Researcher: The target is a PemK/MazF family toxin from a Bacteroidales type II toxin-antitoxin system, and the starting design is a 66-residue minibinder. How does it sit?

Target: MKKGTFEDLLPQETVERMLLSRVSVGEVFRMHLGKEENIKGKNPGDDGRNKYFVVLGHDLDGNAIGVVIIDTEINPNLPPRRQQMHYQLSAKKYAFLKEKDRFVDCSDLKTITGKRFKELFGNGKAKGTIMQDDLELIKGAVISYEDASPKALKRFGLIP

Starting design: DFKRDLERELKGVKARLEVRLAALKAAGAPPGEIAYVEELIRQVQFHIEDVARERIKEERRRALAA

Folding the sequences together gives this model.
């Protein structure tokens, strides 16, 4: 038996909720995202690529989180309305950005289930936490995006 | 809040482990088996406290934002 922990006594869904209960709004993770997150690999044969994302909320039952991707650039192939909905993070404020400003794609609120998060997380840890001033502006941009799904916004507690 | 339901579930697991521990002690089980169940109880208690801490932190954040 790998570790022989009390978690072996729990339903898998409970372990997933325990994991998500430790994830806070504003935390940033770097994970190998793939087709389930609508992320394409860089090279042929890749099943995804490593992406930073920031957590914006949990759903009511603790089975999923709503997140937005932190990109190295604004994708020029996006429609202008999506390109305009990127929030710039200063590398001076966040050491994990490795000396280059990054861009939060506030036009694409993604869902990551607890099951998927557990698969992706392994034994990893958060890379950092977005400061409150930036976090409020990110949330505002996500809420303000003209094509945002009201259901998704409500699901993750971004609107009433 | 899902964290309250999670706390309740974990407390149920702890209670069942405590019953098992009492039964092992009453049966004179090997010290290693007793120590193992005691460790499981410590682990579940740690996680009960961790979930409670995260719930309280969230409640405080919401209260300050109001």
């Amino acid at each position: 038996m790998k570790k022989g922990t009390f978690e072996d006594l729990l339903p898998q869904e409970t372990v997933e909720r325990m994991l998500l209960s430790r994830v806070s709004v504003g935390e940033v993770f770097r994970m190998h995202l793939g087709k389930e997150e609508n992320i394409k690999g860089k090279n042929p044969g890749d099943d995804g690529r490593n992406k930073y994302f920031v957590v914006l909320g949990h759903d009511l039952d603790g089975n999923a989180i709503g997140v937005v991707i932190i990109d190295t650039e604004i994708n020029p192939n996006l429609p202008p309305r999506r390109q305009q909905m990127h929030y710039q993070l200063s590398a001076k404020k966040y050491a994990f950005l490795k000396e280059k400003d990054r861009f939060v794609d506030c036009s694409d609120l993604k869902t990551i289930t607890g099951k998927r998060f557990k698969e992706l997380f392994g034994n990893g840890k958060a890379k950092g936490t977005i400061m409150q001033d930036d976090l409020e502006l990110i949330k505002g941009a996500v809420i303000s995006y003209e094509d945002a799904s009201p259901k998704a916004l409500k699901r993750f507690g971004l609107i009433p | 809040d899902f964290k309250r339901d999670l706390e309740r579930e974990l407390k149920g697991v702890k209670a069942r482990l405590e019953v098992r521990l009492a039964a092992l002690k009453a049966a004179g089980a090997p010290p290693g088996e007793i120590a193992y169940v005691e460790e499981l109880i410590r682990q579940v208690q740690f996680h009960i406290e961790d979930v409670a801490r995260e719930r309280i932190k969230e409640e405080r954040r919401r209260a300050l934002a109001a």

Modeller: Every structure and effect on binding here is computed, not measured. On the binder's first helix, F2 lies against target S21, H58, D61 and G62, while L6 and E9 meet the target helix bearing T14, R17 and M18. On its second helix, L40, Q43, V44 and H47 gather around target F6, and D50 forms a salt bridge with target R22.

Researcher: The first candidate combines F2S and L40Y, where L40 touches target T5 and F6. Is that positive, negative or null for affinity?

Modeller: Negative, by prediction. S2 touches only target D61, while Y40 adds target G4 and L9. The shrunken contact at position 2 may be responsible, but this pair cannot separate the replacements.

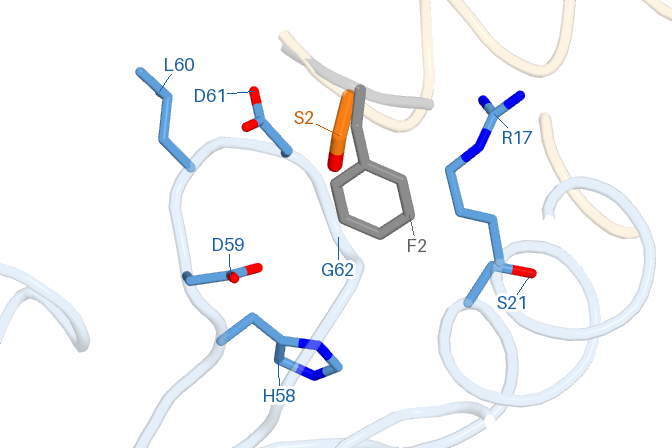
F2S near target S21, H58, D61 and G62, with the old side chain gray, the new one orange and target residues blue. Dashes in these pictures mark polar contacts in a single prediction; the text counts only contacts that most of the models share.

Researcher: Binder K3 rests on target S21. Does K3Y raise, lower or preserve binding?

Modeller: It lowers predicted binding. Tyrosine still touches target S21, so the cost may lie in giving up a flexible, positively charged side chain.

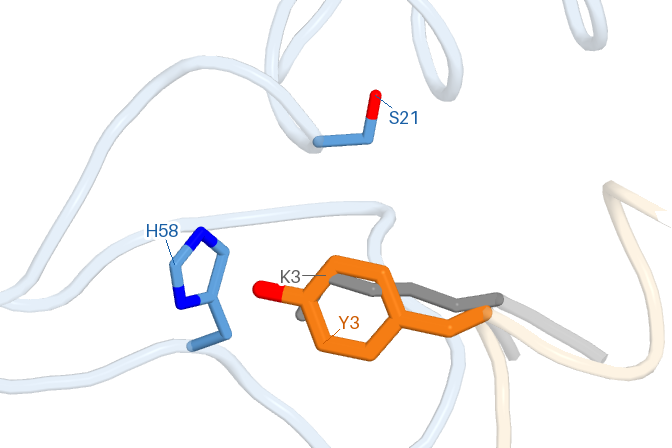
K3Y beside target S21 and H58.

Researcher: L6 lies against target R17 and M18. Is L6Q worth it?

Modeller: Probably not; binding is predicted to fall sharply. The binder can no longer be placed reliably. A polar amide is probably a poor partner for the methionine and the arginine's hydrocarbon stem.

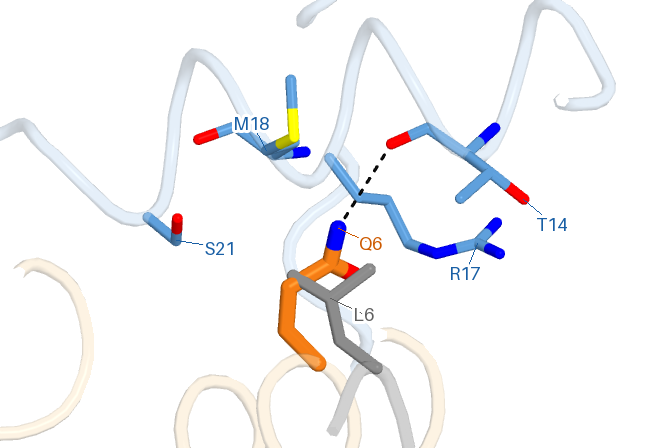
L6Q among target T14, R17, M18 and S21.

Researcher: Q43 touches target T5 and F6 and hydrogen-bonds to the F6 backbone. True or false: Q43E would impair recognition?

Modeller: False; modelled recognition stays about level, and the parent sequence stands. Glutamate loses target T5 but keeps both interactions with F6, which may be enough, and binder L40 picks up target L9.

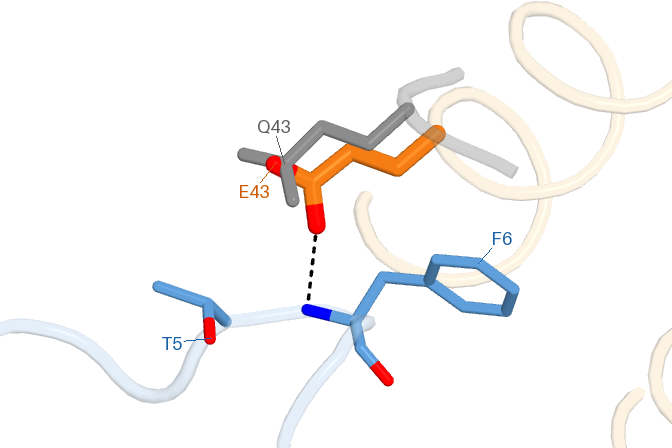
Q43E beside target T5 and F6.

Researcher: E54, on the second helix, meets target S21 and R22. How would you rate E54N?

Modeller: Positive for predicted affinity, so this becomes the parent sequence. N54 leaves target R22, stays against S21 and hydrogen-bonds to its backbone. A shorter, neutral amide may suit that spot better than a carboxylate.

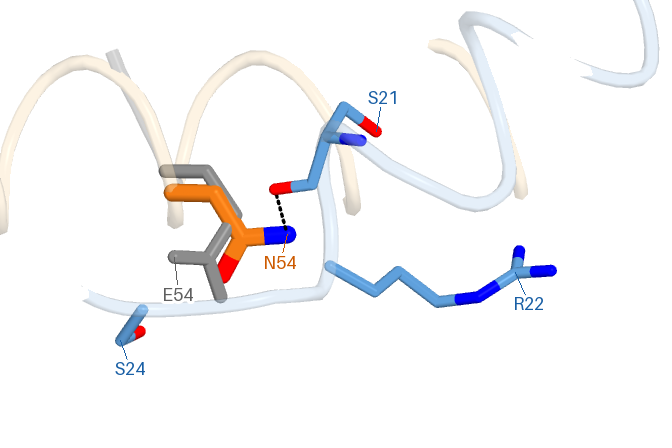
E54N near target S21, R22 and S24.

Researcher: V13, on the first helix, touches target L10. Does V13I strengthen, weaken or preserve binding?

Modeller: It roughly preserves computed binding and is not kept. Isoleucine only grazes target L10, and binder L40 loses target T5. The extra carbon seems to add no useful packing.

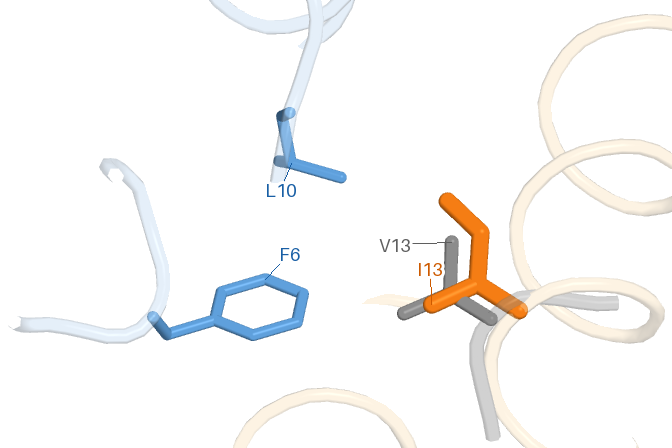
V13I beside target F6 and L10.

Researcher: Back to F2, against target S21, H58, D61 and G62. Is F2I worthwhile?

Modeller: Probably not; a large loss of binding is predicted. No dependable bound arrangement emerges. Isoleucine branches next to the backbone, and that shape may fit this site badly despite being hydrophobic.

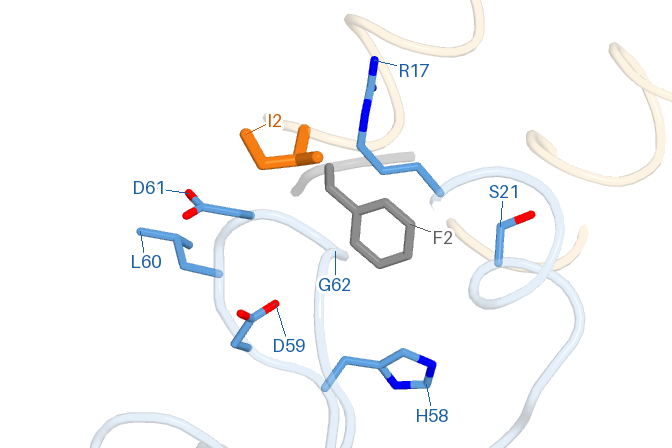
F2I near target S21, H58, D61 and G62.

Researcher: Binder L6 covers target R17 and M18, and binder L10 meets the target's own L10. Would L6A with L10I impair recognition?

Modeller: Yes, severely, in the prediction. The binder's placement becomes uncertain. Trimming L6 plausibly removes important hydrophobic contact, consistent with L6Q, although L10I could contribute.

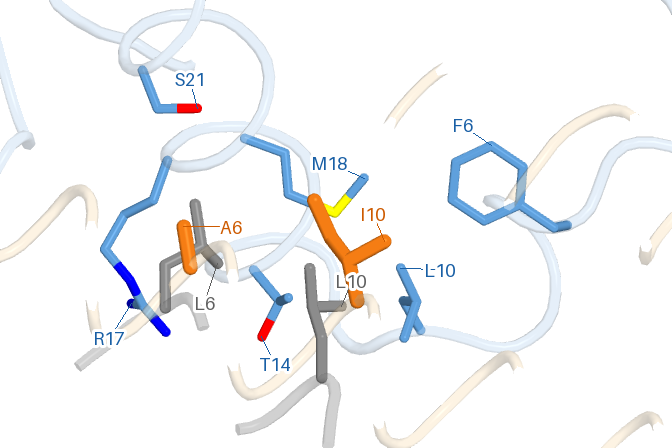
L6A and L10I with target L10, R17 and M18.

Researcher: A63, near the end of the second helix, has no lasting target contact. Is A63R positive, negative or null?

Modeller: Null for predicted affinity, so alanine stays. Arginine finds no steady partner either, presumably because it lies too far from the target.

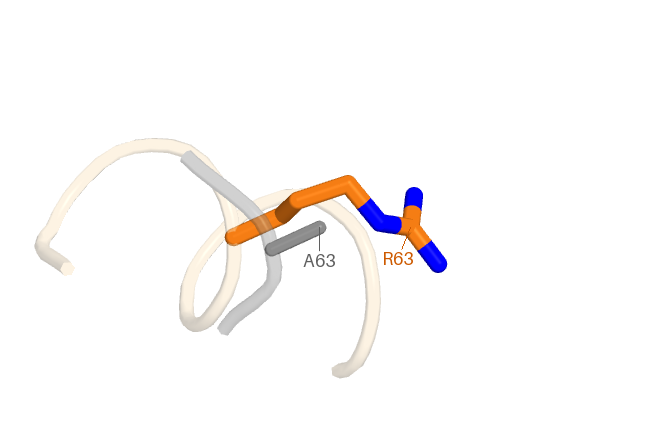
A63R, with no target residue close enough to draw.

Researcher: This candidate pairs F2I, by target S21 and the H58 loop, with V44Y, where valine touches target F6. Does binding rise, fall or hold?

Modeller: It is predicted to fall steeply. Y44 hydrogen-bonds to the target F6 backbone and touches F6, L9 and L10, while I2 retains only target D61 and G62. F2I fares very badly alone, and the tyrosine's added contacts apparently cannot rescue it.

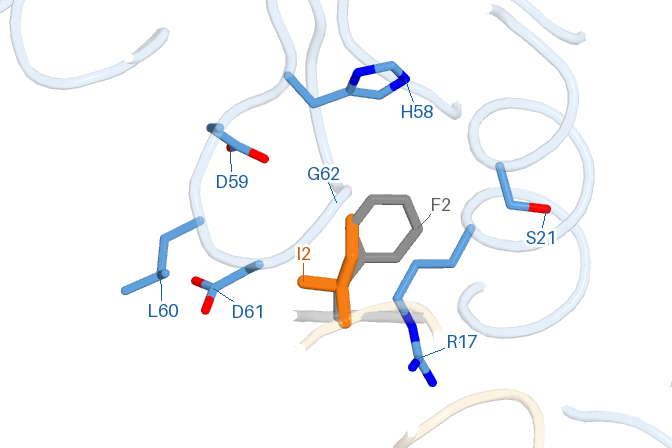
F2I beside target S21 and the loop from H58 to G62.

Researcher: H47 sits against target F6 and M18. Is H47L worth making?

Modeller: Probably not; weaker binding is expected. Leucine keeps both neighbours and adds target M1. Binder N54 gains target R22, while binder L40 loses target T5. These contacts don't clearly explain the decline; histidine's flat, polar ring may fit better.

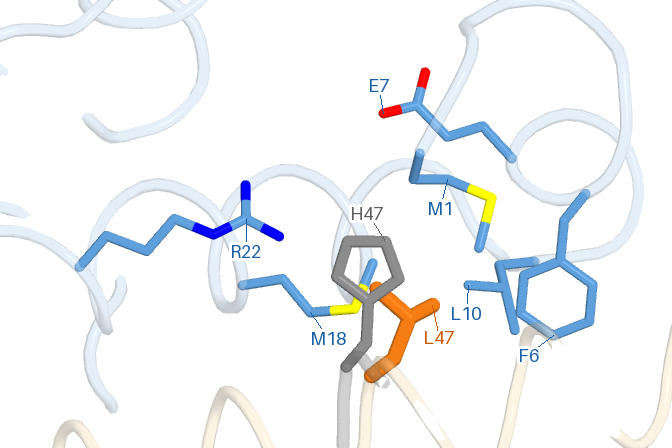
H47L among target M1, F6, E7 and M18.

Researcher: F2 spans target S21 and the H58 loop, and V13 meets target L10. True or false: F2L with V13W would impair recognition?

Modeller: True; predicted recognition suffers greatly. L2 touches only target L60 and D61, while W13 spreads across target F6, L9 and L10. Altered loop packing or crowding by tryptophan could be responsible, and neither replacement is isolated.

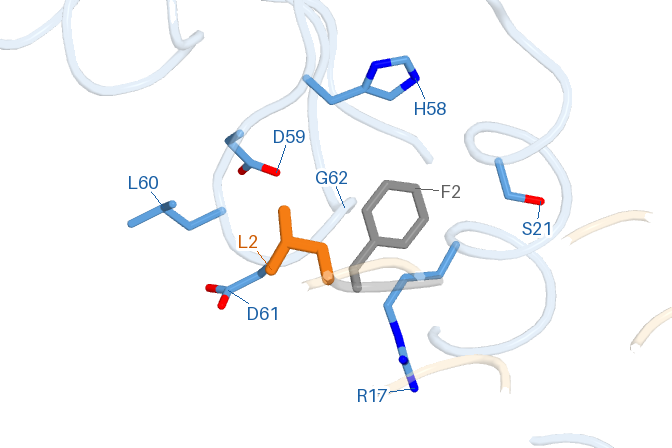
F2L near target S21, H58, L60 and D61.

Researcher: On the second helix, Y36 touches target K3 and hydrogen-bonds to the G4 backbone, while Q43 bonds to the target F6 backbone. How do you rate Y36L with Q43F?

Modeller: Negative for modelled affinity. L36 merely brushes target M1, and F43 rests on target F6. Neither side chain can hydrogen-bond, a loss that probably outweighs new contacts from binder E39 and L40 to target M1.

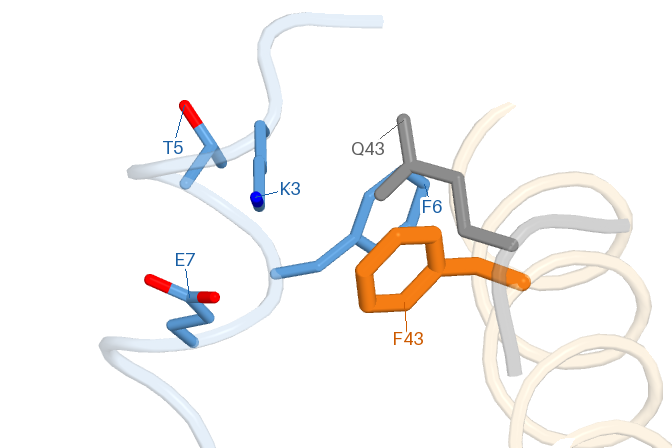
Q43F near target K3, T5, F6 and E7.

Researcher: Binder K3 still leans on target S21. Does K3R raise, lower or preserve binding?

Modeller: It raises predicted binding and joins E54N in the parent sequence. R3 hydrogen-bonds to the backbones of target S21 and V23, a bridge that its broad guanidinium group probably makes possible. Binder K57 also gains a hydrogen bond to target S24, although N54 loses its bond to target S21.

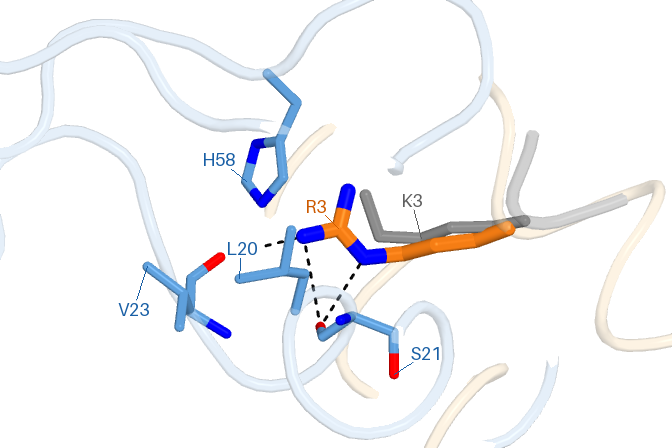
K3R beside target L20, S21, V23 and H58.

Researcher: L40 now touches target F6. Is L40Y worth it alone?

Modeller: Not for binding; little change is expected, and leucine stays. Tyrosine reaches target G4, T5, F6 and L9, but binder L10 and L17 lose contacts, perhaps offsetting that. This points to F2S as the liability in the first candidate, though the parent sequence differs.

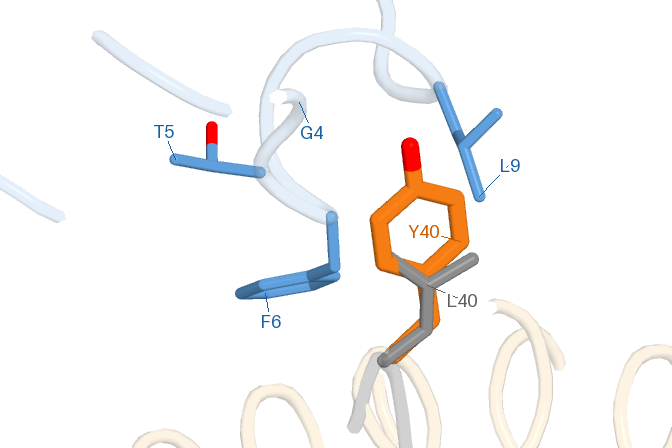
L40Y among target G4, T5, F6 and L9.

Researcher: R3 bridges the backbones of target S21 and V23. Would R3V impair recognition?

Modeller: Yes, the predicted damage is large. Valine makes no stable target contact, although binder F2 gains target R17. Valine is short and cannot donate side-chain hydrogen bonds, which supports a preference here for a long, positively charged donor.

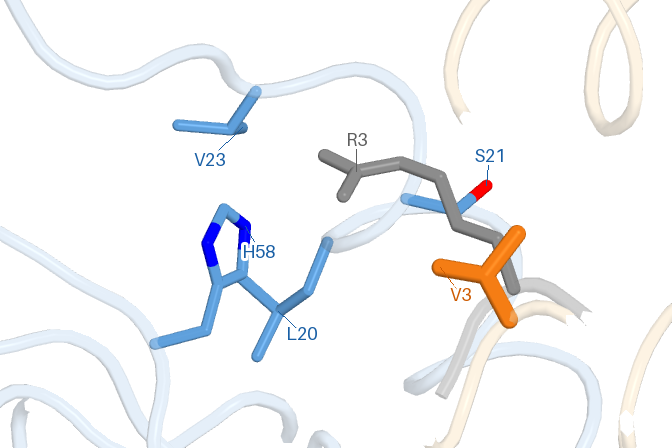
R3V near target S21 and V23.

Researcher: E58, late in the second helix, only grazes target V25. Is E58P positive, negative or null?

Modeller: Strongly negative for predicted affinity. P58 has no steady partner. Binder K57 loses target S24 and binder R61 loses target V25, although N54 regains its bond to target S21. Proline probably distorts the helix and displaces its neighbours.

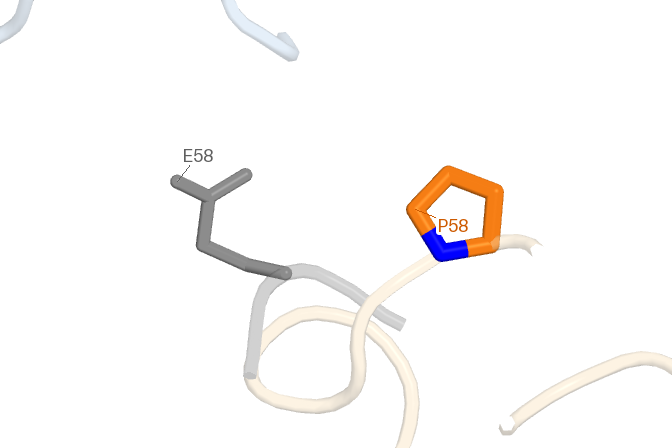
E58P, with the old binder laid onto the new pose and no target residue close enough to draw.

Researcher: F2 contacts target S21, H58, D61 and G62, and V44 contacts target F6. Does binding rise, fall or hold with F2P and V44G together?

Modeller: It is predicted to rise, and both enter the parent sequence. P2 keeps target D61 and G62, while G44 hardly reaches target F6. Binder L40 and Q43 stop packing against that ring, but binder L10, V13 and L17 gain target M18, L10 and F6, respectively. Proline is often tolerated at a helix's start, and glycine may leave room for the first helix to settle in. Neither can be credited alone.

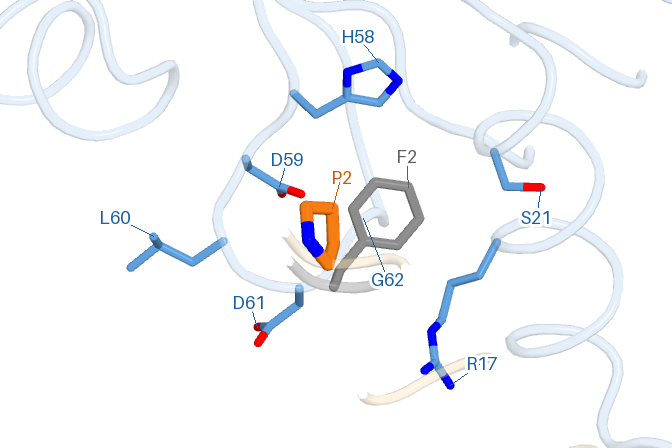
F2P near target S21, H58, D61 and G62.

Researcher: K57 hydrogen-bonds to target S24, and E58 skims target V25. Is K57H with E58V worth it?

Modeller: Probably not; computed binding drops sharply. H57 scarcely reaches target S24, and V58 has no lasting contact. Binder R61 trades target V25 for a hydrogen bond to Q132. Losing lysine's reach, valine's poor fit in helices, or both may outweigh the contacts gained elsewhere.

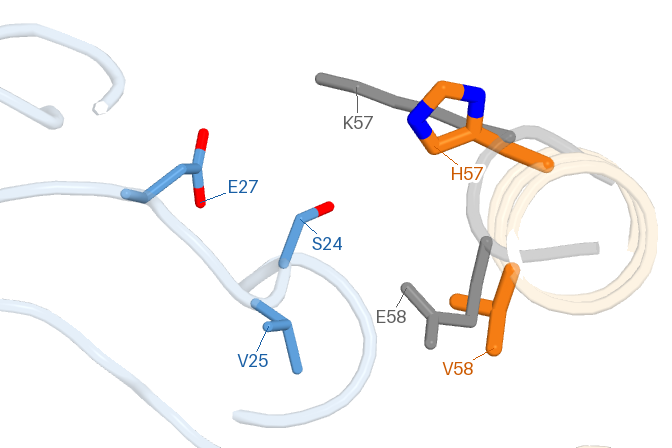
K57H and E58V near target S24, V25 and E27.

Researcher: Which candidate ranks highest overall?

Modeller: The one carrying F2P, K3R, V44G and E54N. Its predicted binding is far better than the starting design's, and its interface is modelled with confidence.

Final design: DPRRDLERELKGVKARLEVRLAALKAAGAPPGEIAYVEELIRQGQFHIEDVARNRIKEERRRALAA

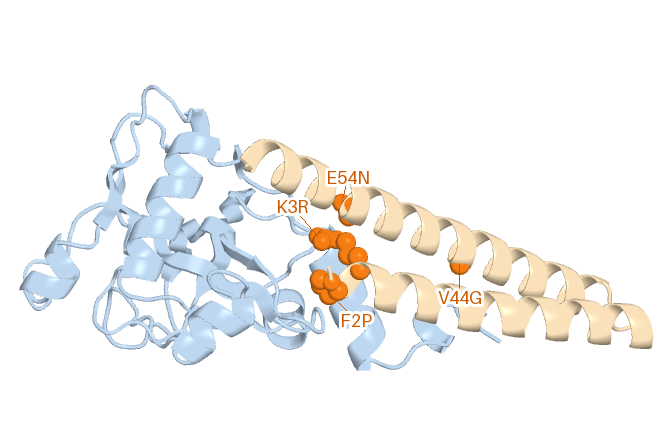
The whole final complex, with the target pale blue, the binder pale orange and side chains that differ from the start as orange spheres.

Researcher: What does this target want from a binder?

Modeller: The predictions favor a hydrophobic face on the first helix, with L6 against target R17 and M18, and binder L10, V13 and L17 covering target F6, L9, L10 and M18. Around it they favor side chains that hydrogen-bond to the target backbone: arginine at 3 and, judging from a paired replacement, Y36 and Q43, with glutamate tolerated at 43. Histidine is preferred to leucine at 47, and asparagine to glutamate at 54. Binder K57 reaches target S24, and binder E9 and D50 form salt bridges with target R17 and R22, though no candidate tests those bridges.

Proline at 2 is favored together with glycine at 44, whereas candidates with serine, isoleucine or leucine at 2 fare worse. The predictions also argue against glutamine at 6, tyrosine or valine at 3, proline at 58, and the pairs L6A with L10I and K57H with E58V. Extra bulk at 13, 40 or 44 brings no predicted gain in these candidates, even where it touches more of the target.